Substitutions in a nanobody modelled against an acyl carrier protein

The target was an acyl carrier protein from Nostocaceae, or possibly one domain of it: MLAPVHEILAKLGAMNLSDRQAALISYLQEQIAQTLGINTWQLDIQQPLNYMGIDSLIAVKLRNRLRTDLKVDIAAVKFMEDSSITGLATQISEQLTAMTSVSQIPNWDEQELAQTNLSQQEWLEGEL

The starting nanobody, numbered sequentially along its chain, was: QVQLVESGGGLVRTGGSLRLSCAASGSNNYIIIAKWYRQAPGLQREWIATIFSYDRTDYASSVEGRFTGSRENEETVYLYLNNLEPEDTAVYYCEVLIFKTLETYWGQGTQVTVSS

Modelled complex:
């Protein structure tokens, strides 16, 4: 049972990157094991996700949990590709870093959206 | 509430071995990361090993090859201290990151004394 979402995001953001990576790996192990009905010790964190028997329904459930728990958006197909739990944790950690940077930027205003801000917004949309 | 219990310290002769233990009391206290530190009198705390929830342990170069970290289960980790030298004399601490809370906790420390 994890803490509320805002508390989780603050704690992950305060961790050094190595600890955050380990926490995300543990989270993914727990969520995938729970969804597949197996023990976390049965998961090889380096094994490609497509080898784990994750079908499209399970992939959508996992993506939705990430959106709910961590406010990150990982395409459901990523859970069915040849990346690993370790690789996925890295992608999630990168999104969390980008979210922290975006949340410190003032809200966009169309009148304030000079040509300069448009290029920054395009980059951030590609990352989220 | 999570409480850490460290044990296994003591007095040992040069070349001896000890097994330190760090256990999170209570149910459902999954250790994500266990870090071992030591502190000799008058010195700064020194990181010596990190034990991950997956089967990986990282070591400081000062102890690599002599110390071995392992995980007994989700709530307990060990640090095996082999070929101990007087320079290994210190209070050994574990710091654990607990999955349930995403918080770190420190043990009380356990004294290791290596006599010549």
């Amino acid at each position: 049972m994890l803490a509320p979402v805002h508390e989780i995001l603050a704690k992950l953001g305060a961790m050094n990157l190595s600890d955050r990576q380990a926490a995300l790996i543990s989270y993914l192990q727990e969520q995938i094991a729970q969804t597949l009905g197996i023990n976390t010790w049965q998961l090889d964190i380096q094994q490609p996700l497509n080898y784990m028997g994750i079908d499209s329904l399970i992939a959508v459930k996992l993506r939705n949990r990430l959106r709910t728990d961590l406010k990150v958006d990982i395409a459901a197909v990523k859970f069915m590709e040849d990346s690993s739990i370790t690789g996925l944790a890295t992608q999630i950690s990168e999104q969390l870093t980008a979210m922290t940077s975006v949340s410190q930027i003032p809200n966009w205003d169309e009148q304030e959206l000079a040509q300069t801000n448009l290029s920054q917004q395009e980059w951030l949309e590609g990352e989220l | 509430q999570v409480q850490l219990v460290e044990s296994g310290g003591g007095l040992v002769r040069t070349g001896g071995s000890l097994r330190l233990s760090c256990a999170a009391s209570g149910s459902n206290n999954y250790i994500i990361i266990a870090k071992w530190y030591r502190q000799a009198p008058g010195l700064q705390r020194e990181w010596i090993a990190t034990i991950f929830s997956y089967d990986r342990t990282d070591y400081a170069s000062s102890v690599e090859g002599r110390f071995t970290g392992s995980r007994e289960n989700e709530e307990t980790v060990y640090l095996y201290l082999n070929n101990l030298e007087p320079e290994d004399t210190a209070v050994y601490y574990c710091e654990v990151l607990i999955f349930k809370t995403l918080e770190t906790y420190w043990g009380q420390g356990t004294q290791v004394t290596v006599s010549s």

All structures, and the direction of every change in binding, were predicted by computation and not checked by experiment.

Step 1 tested S53M in CDR2 of the binder, which was predicted to be damaging. S53 had formed a hydrogen bond to target S26, a bond that methionine is poorly equipped to replace. The variant could not be placed reliably on the target, so its own contacts were unknown, and the starting design remained the template.

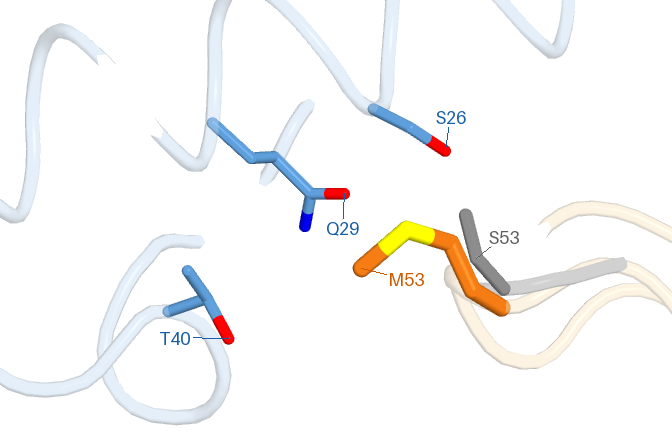
S53M near target S26, Q29 and T40, with the variant laid onto the template's pose; the old side chain is gray, the new one orange and target residues blue. Each close-up shows one of several predicted models, with close polar atoms joined by dashes; the text goes by what most predictions agree on, which may be fewer bonds.

In step 2, I32L in CDR1 was predicted to be damaging. Binder I32 had rested against A22, A23 and S26 on a target helix, whereas the leucine variant had no dependable binding mode. The two side chains are equally large and similarly hydrophobic, which suggested that the position of the branch mattered.

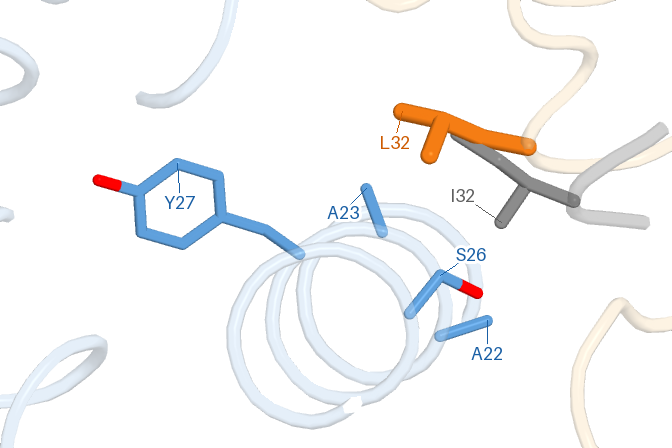
I32L with target A22, A23, S26 and Y27.

Step 3 introduced Y54M in CDR2, and the prediction was that it was damaging. The tyrosine had covered target A22, I25 and I45. No reliable complex emerged with methionine, perhaps because a flexible chain covers this nonpolar patch less well than a broad, rigid ring.

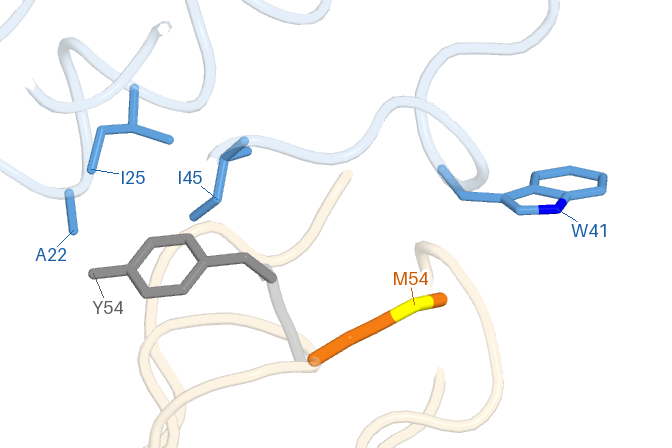
Y54M with target A22, I25, W41 and I45.

L102E in CDR3, at step 4, was predicted to be severely damaging. The leucine had lain against target I8, K11 and M15, and the variant's placement was uncertain. Although glutamate might in principle pair with K11, putting a charge beside I8 and M15 probably carried a greater cost.

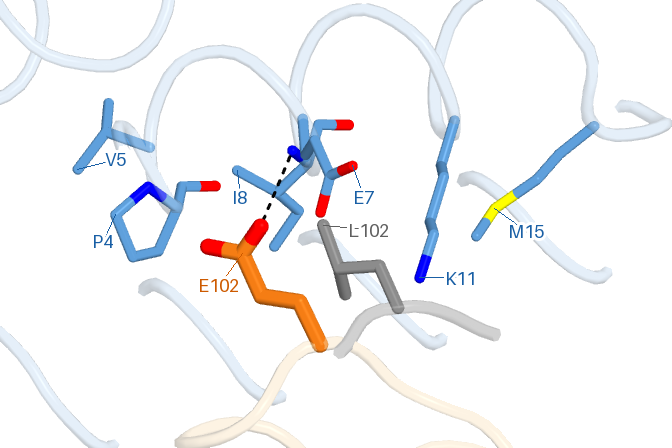
L102E with target E7, I8, K11 and M15.

Step 5 tried the opposite charge, L102R, and this too was predicted to be severely damaging. Again no trustworthy model showed what replaced the leucine's contacts with target I8, K11 and M15. The two results suggested that this largely nonpolar site disfavored a charge of either sign.

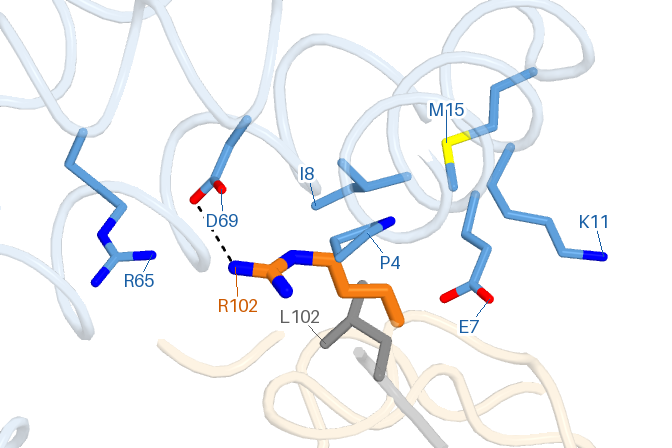
L102R with target E7, I8, K11 and M15.

At step 6, S53N was predicted to be strongly advantageous. Asparagine kept the hydrogen bond to target S26, added another to the backbone of target A22 and also pressed against that alanine. Binder Y54 meanwhile exchanged its contact with target I45 for one with Q21. An amide reaches farther than a serine hydroxyl and can both donate and accept hydrogen bonds, which plausibly let it bridge successive turns of the helix. This variant became the template.

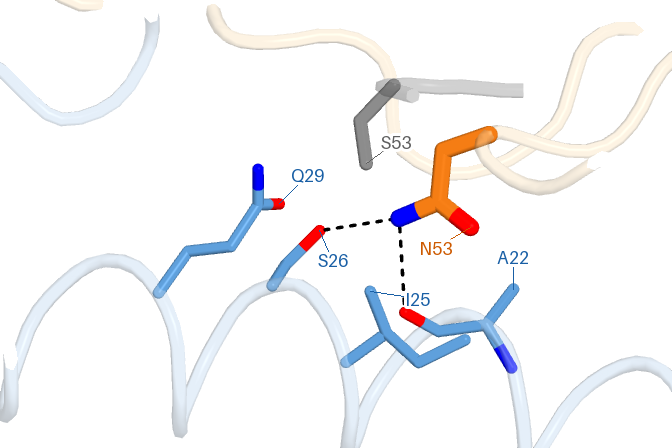
S53N with target A22, I25, S26 and Q29.

N53G, in step 7, was predicted to be highly damaging relative to the new template. Glycine has no side chain to bond with target A22 or S26, and the variant found no well-defined position on the target. Added loop flexibility may also have contributed.

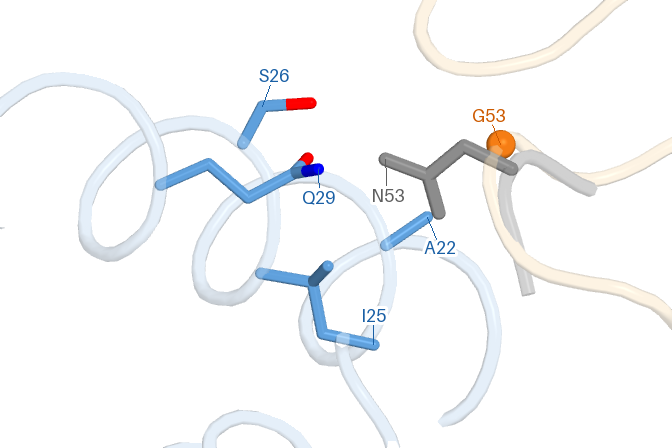
N53G, laid onto the template's pose, with target A22, I25, S26 and Q29.

Step 8 examined I32W, predicted to be severely damaging. The isoleucine had fitted against the small target residues A22, A23 and S26, and the tryptophan variant could not be modelled there with confidence. The bulky indole probably needed more room than the site offered.

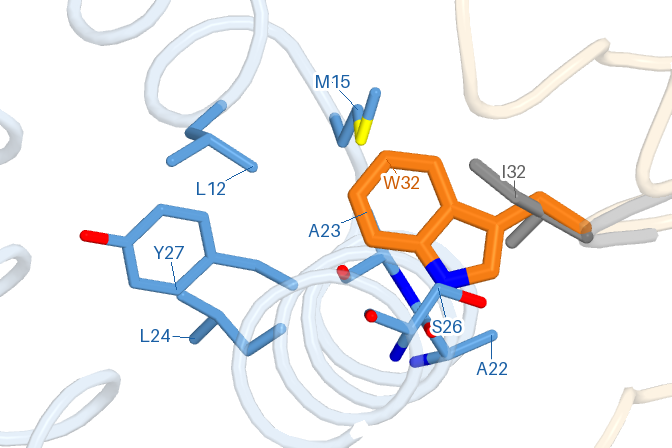
I32W, laid onto the template's pose, with target A22, A23, S26 and Y27.

In step 9, the CDR2 substitution R56L was predicted to be damaging. The template's arginine had donated a hydrogen bond to target S18, while leucine made no persistent contact. A shorter, nonpolar side chain was presumably unable to engage this serine.

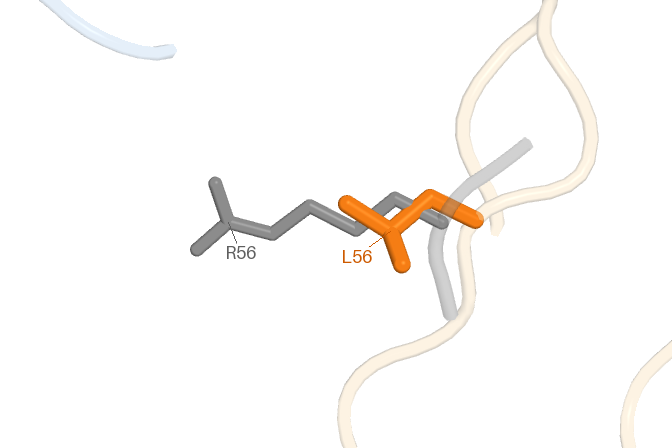
R56L, with the template laid onto the variant's pose and no target residue near enough to be drawn.

For I32Y, in step 10, the predicted effect was strongly damaging. Tyrosine kept the contacts with target A23 and S26 and formed a hydrogen bond to E30, but no longer touched A22. Binder F52, Y54 and L102 gained contacts with target A22, I45 and L12, respectively. However, binder N53 lost both its packing and its backbone hydrogen bond at A22, and Y54 left target Q21. The ring seemed to have shifted the interface, and the new contacts did not compensate.

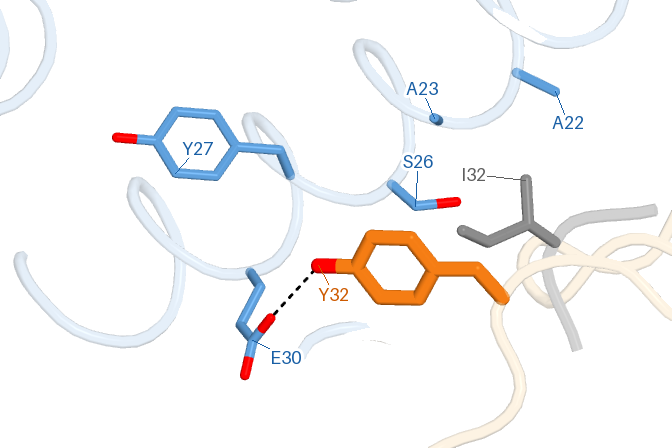
I32Y with target A22, A23, S26 and E30.

Step 11 made the CDR2 substitution F52T, which was predicted to be damaging. In this template the phenylalanine leaned on target S18, which threonine only grazed. The smaller side chain probably covered too little of the surface.

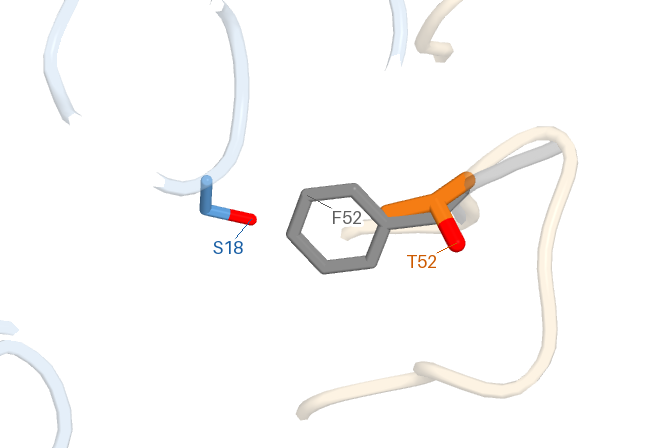
F52T beside target S18, with the template laid onto the variant's pose.

R56Y, at step 12, was predicted to be highly damaging. Despite its hydroxyl, tyrosine did not inherit the arginine's hydrogen bond to target S18 and made no lasting contact. Binder N53 also stopped packing against target A22, and Y54 moved from target Q21 back to I45. This wider disturbance of CDR2 may explain why the penalty exceeded that of R56L.

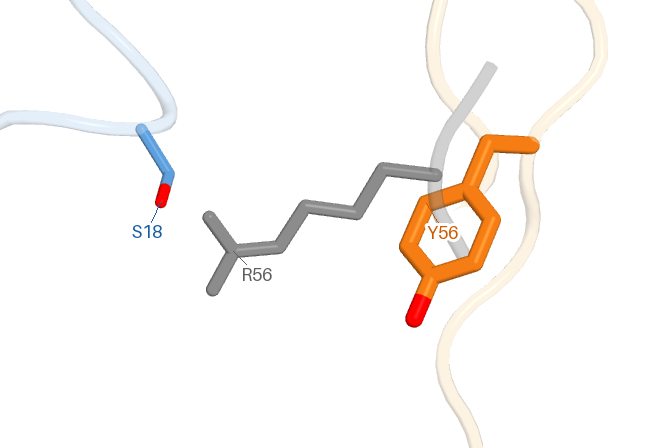
R56Y with target S18.

Step 13 tested N53L, and the outcome was predicted to be severely damaging. Leucine resembles asparagine in size and shape but cannot make its hydrogen bonds to target A22 and S26, and the variant's binding mode was unresolved. Together with the methionine and glycine results, this suggested that the position needed a polar group and that filling the space was not enough.

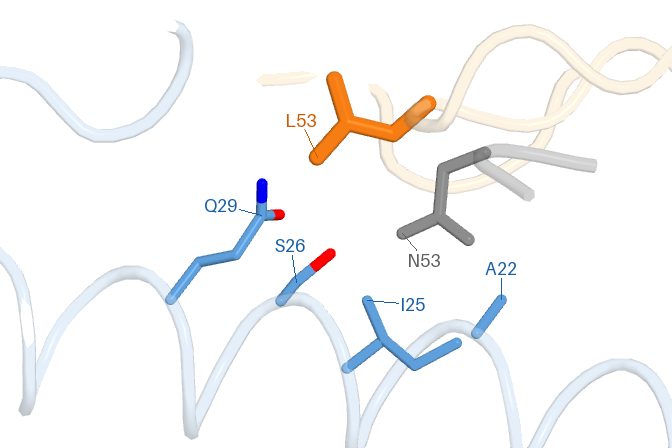
N53L with target A22, I25, S26 and Q29.

In step 14, Y30R in CDR1 was predicted to be advantageous. The tyrosine had only brushed target T40. Arginine packed against T40, formed a salt bridge with target E30 and donated a hydrogen bond to the backbone of target S26, although a backbone hydrogen bond between binder T101 and target K11 was lost. Its length and positive charge apparently suited this acidic edge of the site. The variant, carrying S53N+Y30R, became the template.

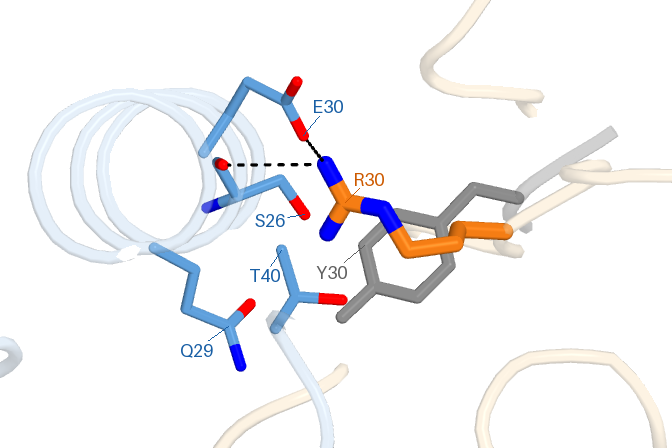
Y30R with target S26, Q29, E30 and T40.

F52G, in step 15, was predicted to be damaging. Removing the ring abolished the contact with target S18, and binder Y54 lost a hydrogen bond to the backbone of that serine. Binder R30 and L97 gained packing against target S26 and M15, respectively, and the backbone hydrogen bond to target K11 passed from binder L102 to T101. These adjustments apparently did not make up for the missing ring.

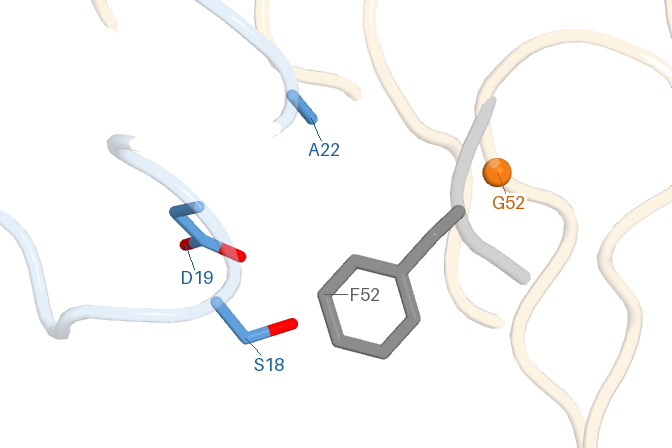
F52G with target S18, D19 and A22.

Step 16 introduced F52N, likewise predicted to be damaging. Asparagine did not maintain the contact with target S18, and binder N53 lost its packing against target I25. Binder L97 and F99 picked up target M15 and L2, respectively, and T101 again replaced L102 in the backbone bond to K11. All three replacements for F52 were smaller and non-aromatic, so size and ring character could not be separated as causes.

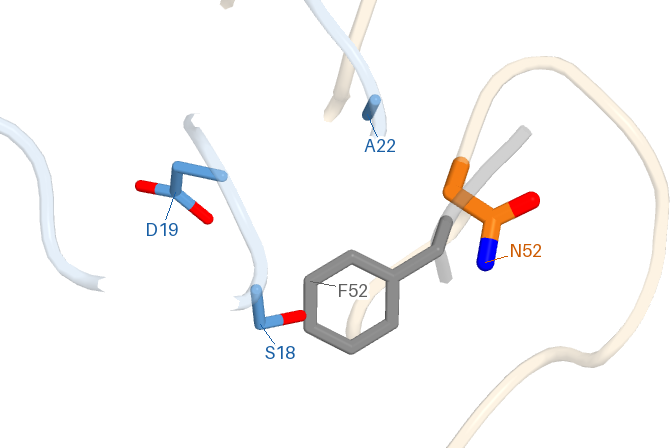
F52N with target S18, D19 and A22.

At step 17, L102Q was predicted to be tolerated, with little change either way. Glutamine preserved the backbone hydrogen bond to target K11 and traded the leucine's packing against I8 and K11 for a contact with target A3. A neutral polar residue thus appeared acceptable where charged ones had not been, although those were tested on an earlier template in which L102 also touched target M15. The template kept its leucine.

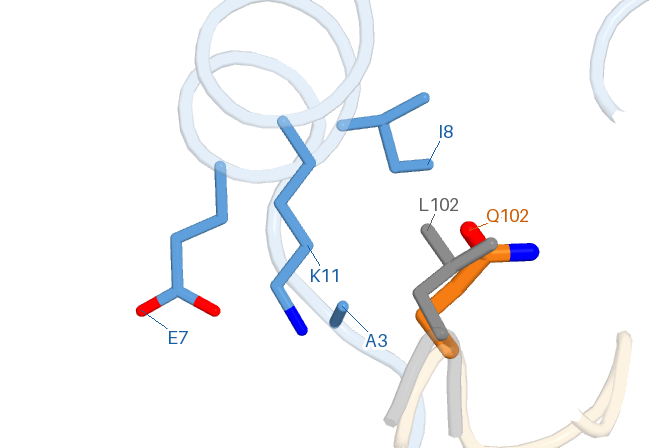
L102Q with target A3, E7, I8 and K11.

The best design overall was Y30R+S53N, which had a confidently modelled interface and was predicted to bind far better than the starting nanobody: QVQLVESGGGLVRTGGSLRLSCAASGSNNRIIIAKWYRQAPGLQREWIATIFNYDRTDYASSVEGRFTGSRENEETVYLYLNNLEPEDTAVYYCEVLIFKTLETYWGQGTQVTVSS

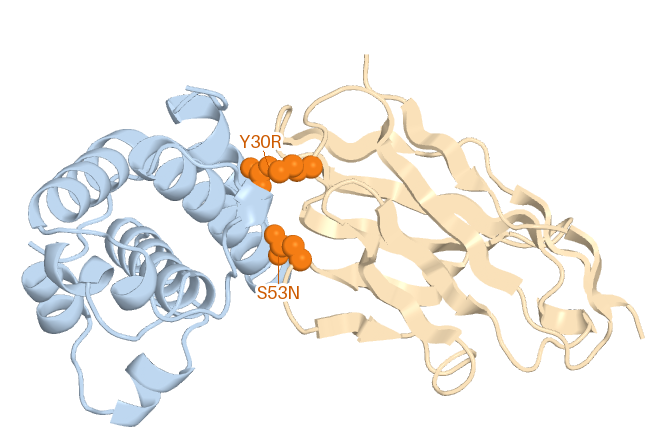
The whole final complex, with the target in pale blue, the binder in pale orange and the side chains of R30 and N53 as orange spheres.

The predictions favored a binder fitted closely to the target surface from S18 to E30. At binder position 53 they favored asparagine, whose amide bonded to both target S26 and the A22 backbone, and at position 30 an arginine that reached target E30 and the S26 backbone. Position 32 preferred compact, beta-branched isoleucine against target A22, A23 and S26. Aromatic rings were preferred at position 52, beside target S18, and at position 54, over target Q21, A22 and I25. Arginine was the best residue tried at position 56, although its bond to S18 was not among the final design's contacts, and position 102 accepted uncharged leucine or glutamine beside target K11.

The final model also contained salt bridges from binder K35 to target D19 and from binder E103 to target K11, a hydrogen bond from binder E74 to target T40, and nonpolar contacts from binder I33 and F99, but none of these positions was varied. The predictions argued against nonpolar residues or glycine at binder position 53, leucine or large rings at 32, small side chains at 52, methionine at 54, leucine or tyrosine at 56, and a charge of either sign at 102.